# Fitting a helical minibinder to a RICIN domain

The target is a RICIN domain-containing protein from the Streptomycetaceae, a family of bacteria. The site spans short strands and loops: Lys38 to Thr42, Met54 to Pro56, Ile133 to Ala136, and a stretch holding Asn146, Pro148 and Trp149.

Target sequence: MKRTSAIRFLAVAAATAALGFAGANPAAANGAVDWTNKMTGTCLDVNSKDYATMGPCTGDKNWYDVMQNDTNWIEFENGSDGRRCLDSNARGSVYVGPCDAPEKNNRYQRWSEEKWKGGWVLKNVATGRCLAIDKADVRTLPCNANNPWQFWE

The 89-residue minibinder meets this surface with two helices. Its starting sequence is: MDLKEEIEELEEELEEMEEIFNEVKKVMKKLFRSLFKISRKSSSSKSGKEIIKLIKKLIEKVYDFVDELMEEFNEKKKKLKKLKKELKQ

A model of the two together, with the target as the first chain:
């Protein structure tokens, strides 16, 4: 007799709860994300010279996180239509540039997303180094569980 | 000082260091926010560029302090682990 109103009300509440949890784990699915550094509460961004930098967390989601296989991801610059992605080199510079086609398997443009006790770690597949704040800059450094600057959420 | 007292003092020191760490994180957050604000408003002026350099220098000093604090913290944690193992003996 009054089943429809109660059922629809419960379904809405359940959907709201599910959405609240989905935002806590950017590695769970492809999608637009921000990467917040746990030491600073600021977000991974790109400066006018295409170097990775820390910027304000505006909620605009600076990256589009795409799984390439079970173990690595490409971080496309959001709004670039898949043309630009997070890149690095053996010297630990981090920047955004033209994405190689996925089939070329450019490992410098690939990041493993690992959950450590301190938070998420973004490890460059080519170098094995971790994305971190180094002084006022964003670089990769040797991964170290005791380094608080390498943890993201 | 006996072993139990040494453990308690070390635990208190570690708790104090965690509080300092949390306060320093707040300082670091404010420094980065200040850097964003100045960079957006004044990055092309000579005085704005000088202020940006100053804020970056402050960030580097706080960064170095955190690294020193974490090194000391980890050394004290290792000592605590050893003392607790000795207490079980």
């Amino acid at each position: 007799m009054k089943r429809t109103s109660a059922i629809r009300f419960l379904a809405v509440a359940a959907a709201t709860a599910a959405l609240g949890f989905a935002g806590a784990n950017p590695a769970a699915a492809n999608g637009a994300v921000d990467w917040t550094n746990k030491m600073t509460g600021t977000c991974l961004d790109v400066n006018s010279k295409d170097y990775a930098t820390m910027g304000p967390c505006t909620g605009d989601k600076n990256w589009y996180d795409v799984m390439q296989n079970d173990t690595n991801w490409i971080e496309f610059e959001n709004g670039s239509d898949g043309r630009r992605c997070l890149d690095s080199n053996a010297r630990g510079s981090v920047y955004v540039g033209p994405c190689d086609a996925p089939e070329k398997n450019n490992r410098y443009q690939r990041w493993s997303e690992e959950k450590w006790k301190g938070g998420w770690v973004l490890k460059n597949v080519a170098t094995g180094r971790c994305l971190a704040i180094d002084k006022a800059d964003v670089r990769t450094l040797p991964c170290n569980a005791n380094n608080p600057w390498q943890f993201w959420e | 000082m006996d072993l139990k007292e040494e453990i308690e003092e070390l635990e208190e020191e570690l708790e104090e260091m965690e509080e300092i760490f949390n306060e320093v994180k707040k300082v670091m957050k404010k420094l980065f926010r200040s850097l964003f604000k100045i960079s957006r408003k004044s990055s092309s002026s000579k005085s704005g560029k000088e202020i940006i350099k100053l804020i970056k220098k402050l960030i580097e000093k706080v960064y170095d302090f955190v690294d020193e604090l974490m090194e000391e913290f980890n050394e004290k944690k290792k000592k605590l682990k050893k003392l607790k193992k000795e207490l079980k003996q």

Every structure and outcome here is computed, and none has been confirmed by experiment. Each new design is compared with the best so far, the working design.

## The two ends of the site

Would you expect N74L with K77E to destabilise the complex? No, the complex is predicted to be more stable, and both mutations are kept. On helix 2, Leu74 rests against the target's Asn146 as Asn74 did, now with a nonpolar side chain. Position 77 makes no steady contact before or after. The binder also shifts, so the contacts leave the cause open.

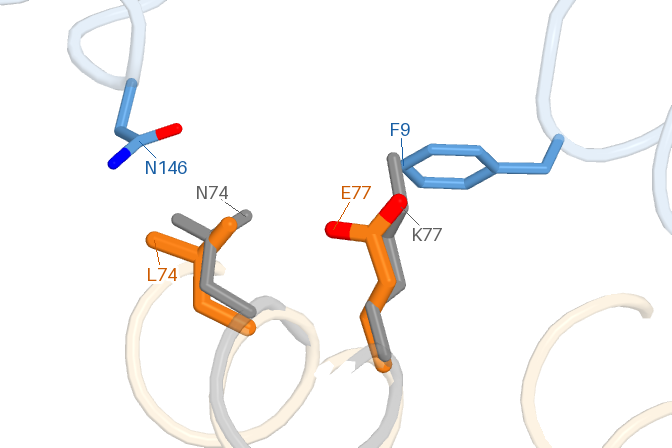
N74L and K77E near target Phe9 and Asn146, with the old binder overlaid on the new pose, old side chains gray, new ones orange and target residues blue. Throughout, dashed lines are the polar contacts of just the one model drawn; the text goes by what most predictions agree on, which may be fewer bonds.

Do F36L and F73N leave the binder binding better or worse? Better, the prediction says, and both carry forward. On helix 1, Leu36 keeps Phe36's contacts with target Thr42, Gly55 and Pro56 but gives up Met54. Position 73 stays off the interface. As the binder resettles, its Lys29 reaches Met39, its Phe32 picks up Ala136, and Met70 forms a backbone hydrogen bond with Asn146. The smaller leucine may let the helices seat better.

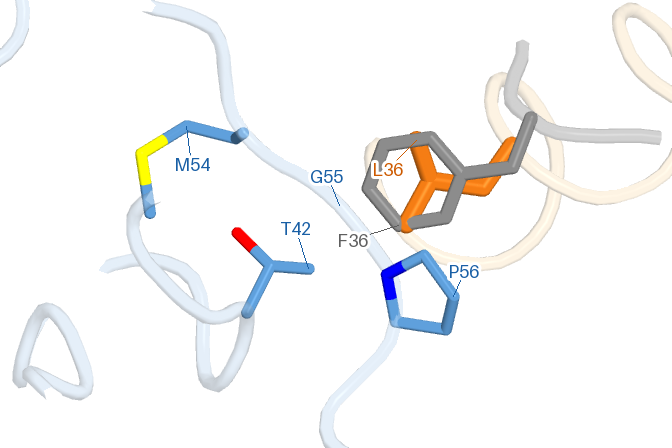
F36L beside target Thr42, Met54, Gly55 and Pro56.

## Around Met39, Pro148 and Trp149

Is K25R with M70Y affinity-enhancing, affinity-reducing or neutral? It is predicted to reduce affinity sharply. Arg25 lies against target Met39 as lysine did. Tyr70 still touches Asn146 and Pro148, but the backbone hydrogen bond goes. The binder's Phe21 loses its hold on Met39 and Pro148, and Lys29 leaves Met39. A rigid ring at 70 may be too bulky for this loop.

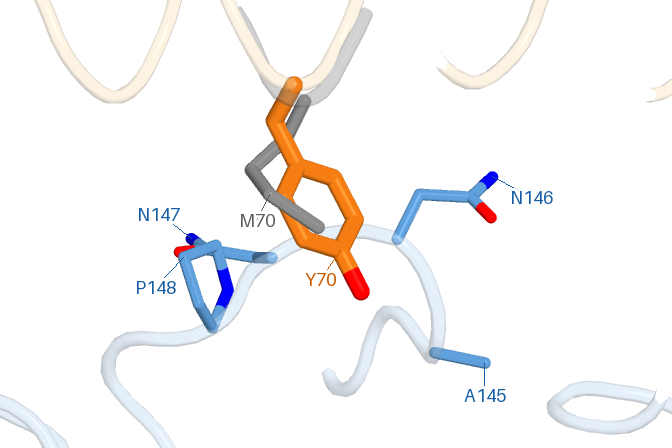
M70Y against target Ala145 to Pro148, with the old binder overlaid.

Do E60D and D67F help or hurt? They hurt predicted binding. Asp60 stays against target Lys135, as glutamate did. Phe67 touches Asn147 and Trp149 but cannot make Asp67's hydrogen bond to the tryptophan, which is the likelier cost. The binder moves, and its Met70 loses packing against Asn146.

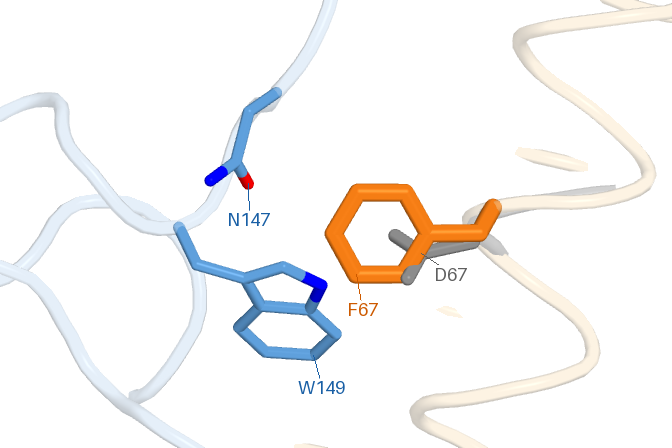
D67F beside target Asn147 and Trp149, with the old binder overlaid.

Is binding gained or reduced with F21I and K25F? Predicted binding is greatly reduced. Phe21 bridged target Met39 and Pro148, whereas the shorter Ile21 holds neither. Phe25 takes over lysine's contact with Met39, but the binder shifts, parting Phe32 from Ala136 and Met70 from Asn146. A ring one turn along the helix apparently cannot stand in for the original.

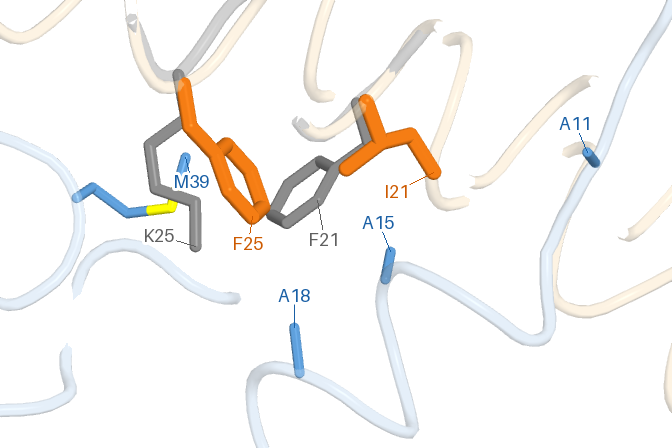
F21I and K25F with target Ala11, Ala15, Ala18 and Met39, with the old binder overlaid.

Would F32M with V66Y destabilise the complex? Yes, the model has it strongly destabilised. Met32 keeps target Thr40 and Met54 but loses Ala136. Tyr66 adds Pro148 to valine's contacts with Met39 and Trp149, while the binder's Phe21 loses both Met39 and Pro148. The tyrosine may be crowding Phe21 out, although either mutation could contribute.

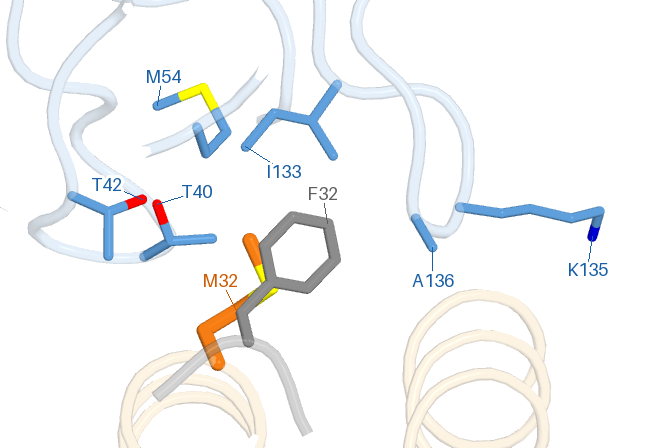
F32M among target Thr40, Thr42, Met54, Ile133, Lys135 and Ala136.

## Asn146 and the neighbouring loops

With M70V and E71K, does the binder hold the target more tightly or less? Neither: predicted binding looks about equal, and the working design stays. Val70 still touches target Asn146 and Pro148, though the binder shifts and the backbone hydrogen bond disappears. Glu71 only grazed Asn146, and Lys71 has no steady partner. That hydrogen bond seems dispensable.

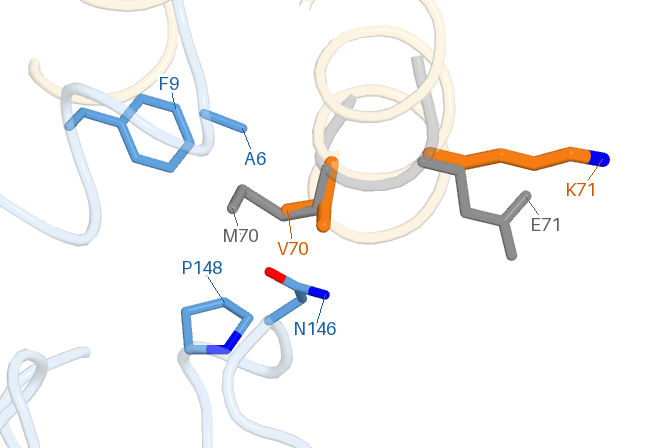
M70V and E71K near target Asn146 and Pro148, with the old binder overlaid.

How would you categorise L36Y with Y63I? The pair is modelled as affinity-reducing. Tyr36 keeps target Gly55 and Pro56 but loses Thr42. Ile63 keeps Lys135 and Trp149 but loses Ile133 and Asp134, and it has no hydroxyl to replace Tyr63's hydrogen bond to the Ile133 backbone. The shifted binder gains contacts elsewhere, but Phe21 and Lys29 come away from Met39.

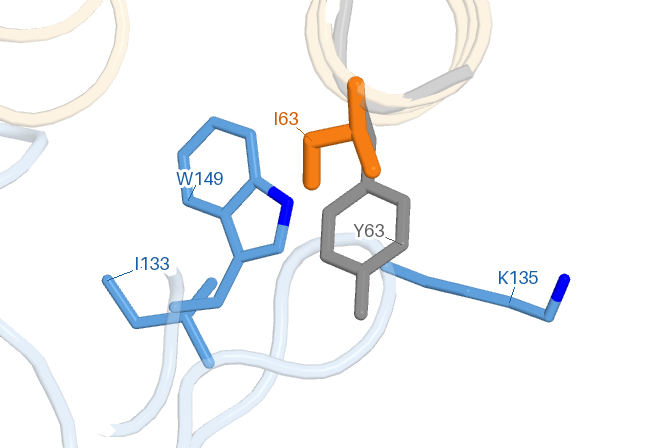
Y63I beside target Ile133, Lys135 and Trp149, with the old binder overlaid.

Does F21K with L74N help or hurt? It hurts badly in the model. Lys21 makes neither of phenylalanine's contacts with target Met39 and Pro148. The restored Asn74 adds a hydrogen bond to Asn146, but the binder's Met70 loses that residue and Lys29 leaves Met39. One new polar contact probably cannot repay so much lost packing.

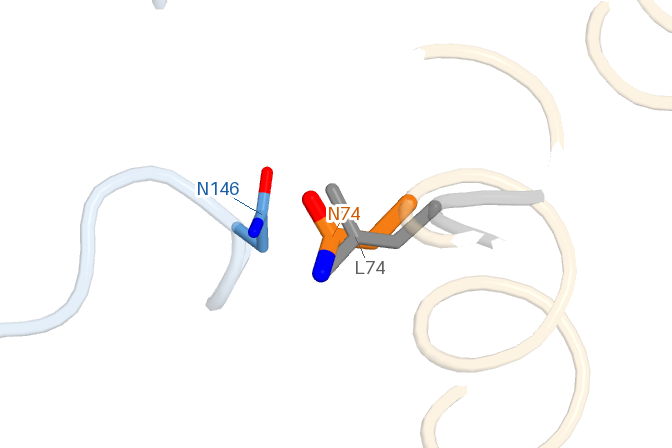
L74N next to target Asn146.

Do K29T and L74M gain or lose binding? The prediction is a large loss. Lys29 lay across target Met39, Thr40 and Gly41, while the short Thr29 reaches only Thr40, hydrogen bonding to its backbone. Met74 touches Asn146 as leucine did, but Met70 again detaches from it. Lysine's long hydrocarbon stem may matter more than the added bond.

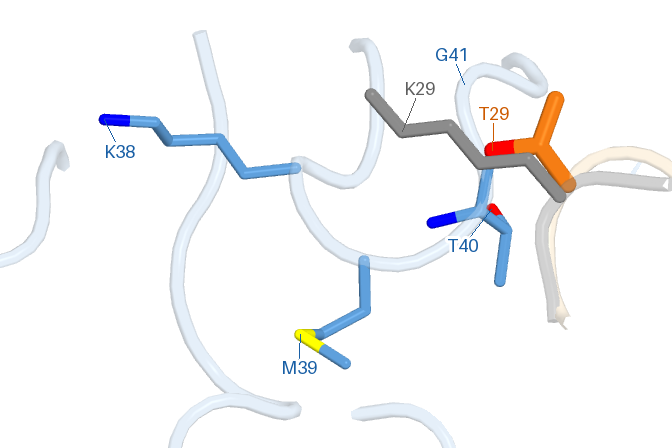
K29T along target Lys38, Met39, Thr40 and Gly41.

## Trp149 and Lys135

Would you expect E50K with D67N to destabilise the complex? No, it is likely stabilised in the model, and both mutations join the working design. Position 50 has no steady target contact with either side chain. Asn67 keeps aspartate's hydrogen bond to target Trp149. A neutral amide may be cheaper to shield from water, or the more positive overall charge may help, but the contacts cannot tell us.

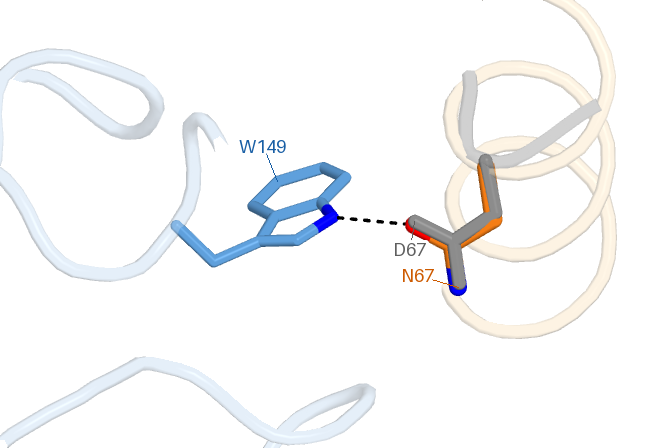
D67N beside target Trp149.

Is binding better or worse with E15D and E60D? It is predicted to be about the same, so neither is kept. Position 15 stays clear of the target. Asp60 touches target Lys135 as glutamate did, and the binder's Ile59 now reaches it too. This tolerance points to D67F as the costly partner in the earlier E60D design.

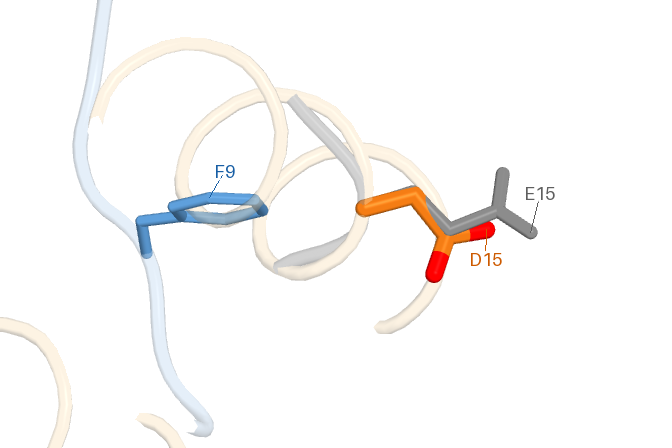
E15D and target Phe9, with the old binder overlaid.

## The Met54 patch and the Pro148 loop

Does K25Q with F32V enhance or reduce affinity? The pair is computed to be roughly neutral and is not adopted. Gln25 keeps target Met39 and adds a hydrogen bond to the Lys38 backbone. Val32 keeps Thr40 and Met54, trading Ala136 for Thr42. The binder's Phe21, Lys29 and Leu36 each shed a contact, so gains and losses may cancel.

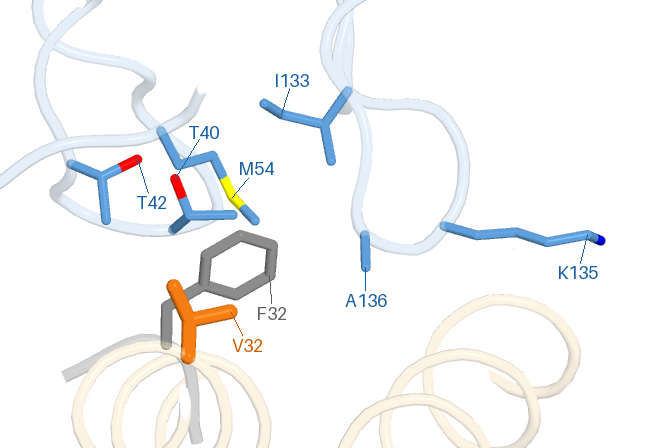
F32V among target Thr40, Thr42, Met54, Ile133, Lys135 and Ala136.

Do F21V and F32N help or hurt? They hurt, by the model's reckoning. Val21 falls short of target Met39 and Pro148. Asn32 retains only Thr40, giving up Met54 and Ala136, and the shifted binder's Ile59 also leaves Ala136. A polar amide is probably a poor match for this largely nonpolar patch.

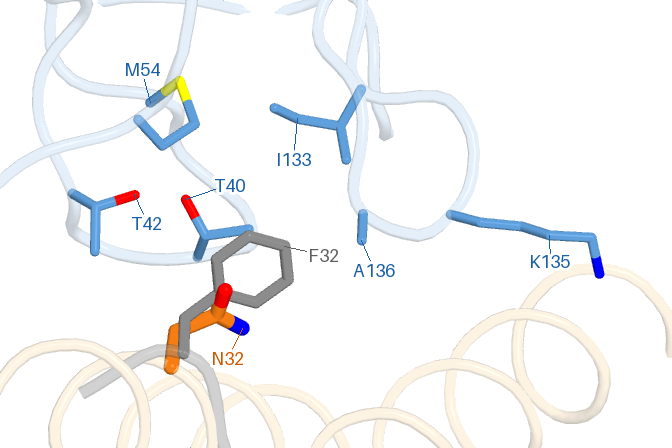
F32N among target Thr40, Thr42, Met54, Ile133, Lys135 and Ala136.

Is binding gained or reduced with M70F and E71M? It is expected to be reduced. Phe70 touches target Asn146 and Pro148 without the backbone hydrogen bond, and Met71 loses glutamate's faint contact with Asn146. The design with valine lost that bond at no apparent cost, so ring bulk is the likelier problem, as with tyrosine.

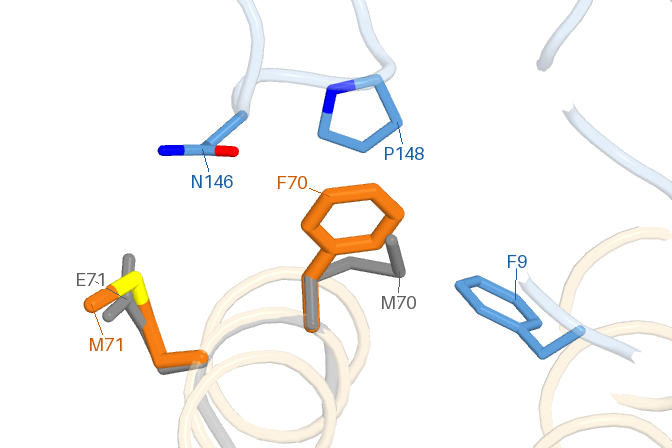
M70F and E71M near target Asn146 and Pro148, with the old binder overlaid.

## The whole interface

The best design carries F36L, E50K, D67N, F73N, N74L and K77E. It is predicted to bind far better than the start, with a confidently modelled interface.

Its sequence is: MDLKEEIEELEEELEEMEEIFNEVKKVMKKLFRSLLKISRKSSSSKSGKKIIKLIKKLIEKVYDFVNELMEENLEKEKKLKKLKKELKQ

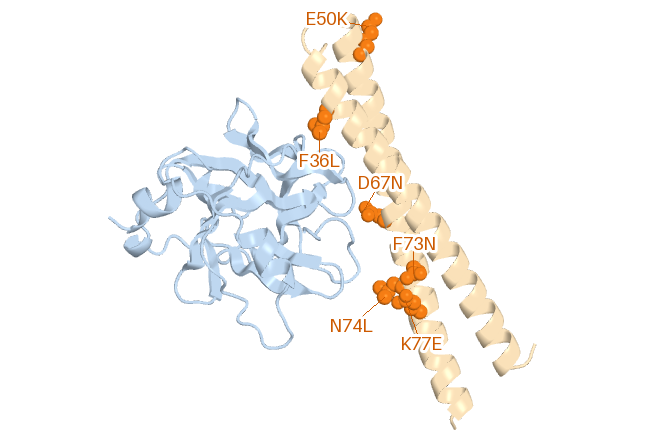
The final complex, with the target pale blue, the binder pale orange and side chains that differ from the start as orange spheres.

Mutations came in pairs, so preferences at single positions are inferences. On helix 1, the predictions favor phenylalanine at 21 to bridge target Met39 and Pro148, since every design replacing it fares worse. They also favor a long lysine at 29, a nonpolar residue at 32 against Thr40 and Met54, and leucine at 36 beside Pro56.

On helix 2, they favor Tyr63 bonding to the target's Ile133 backbone, a compact Val66, asparagine at 67 bonding to Trp149, methionine or valine at 70, and leucine at 74 against Asn146. Either acidic residue serves at 60. The changes to avoid are aromatic rings at 66, 67 and 70, and swaps that buy a hydrogen bond at the price of broad packing around Met39.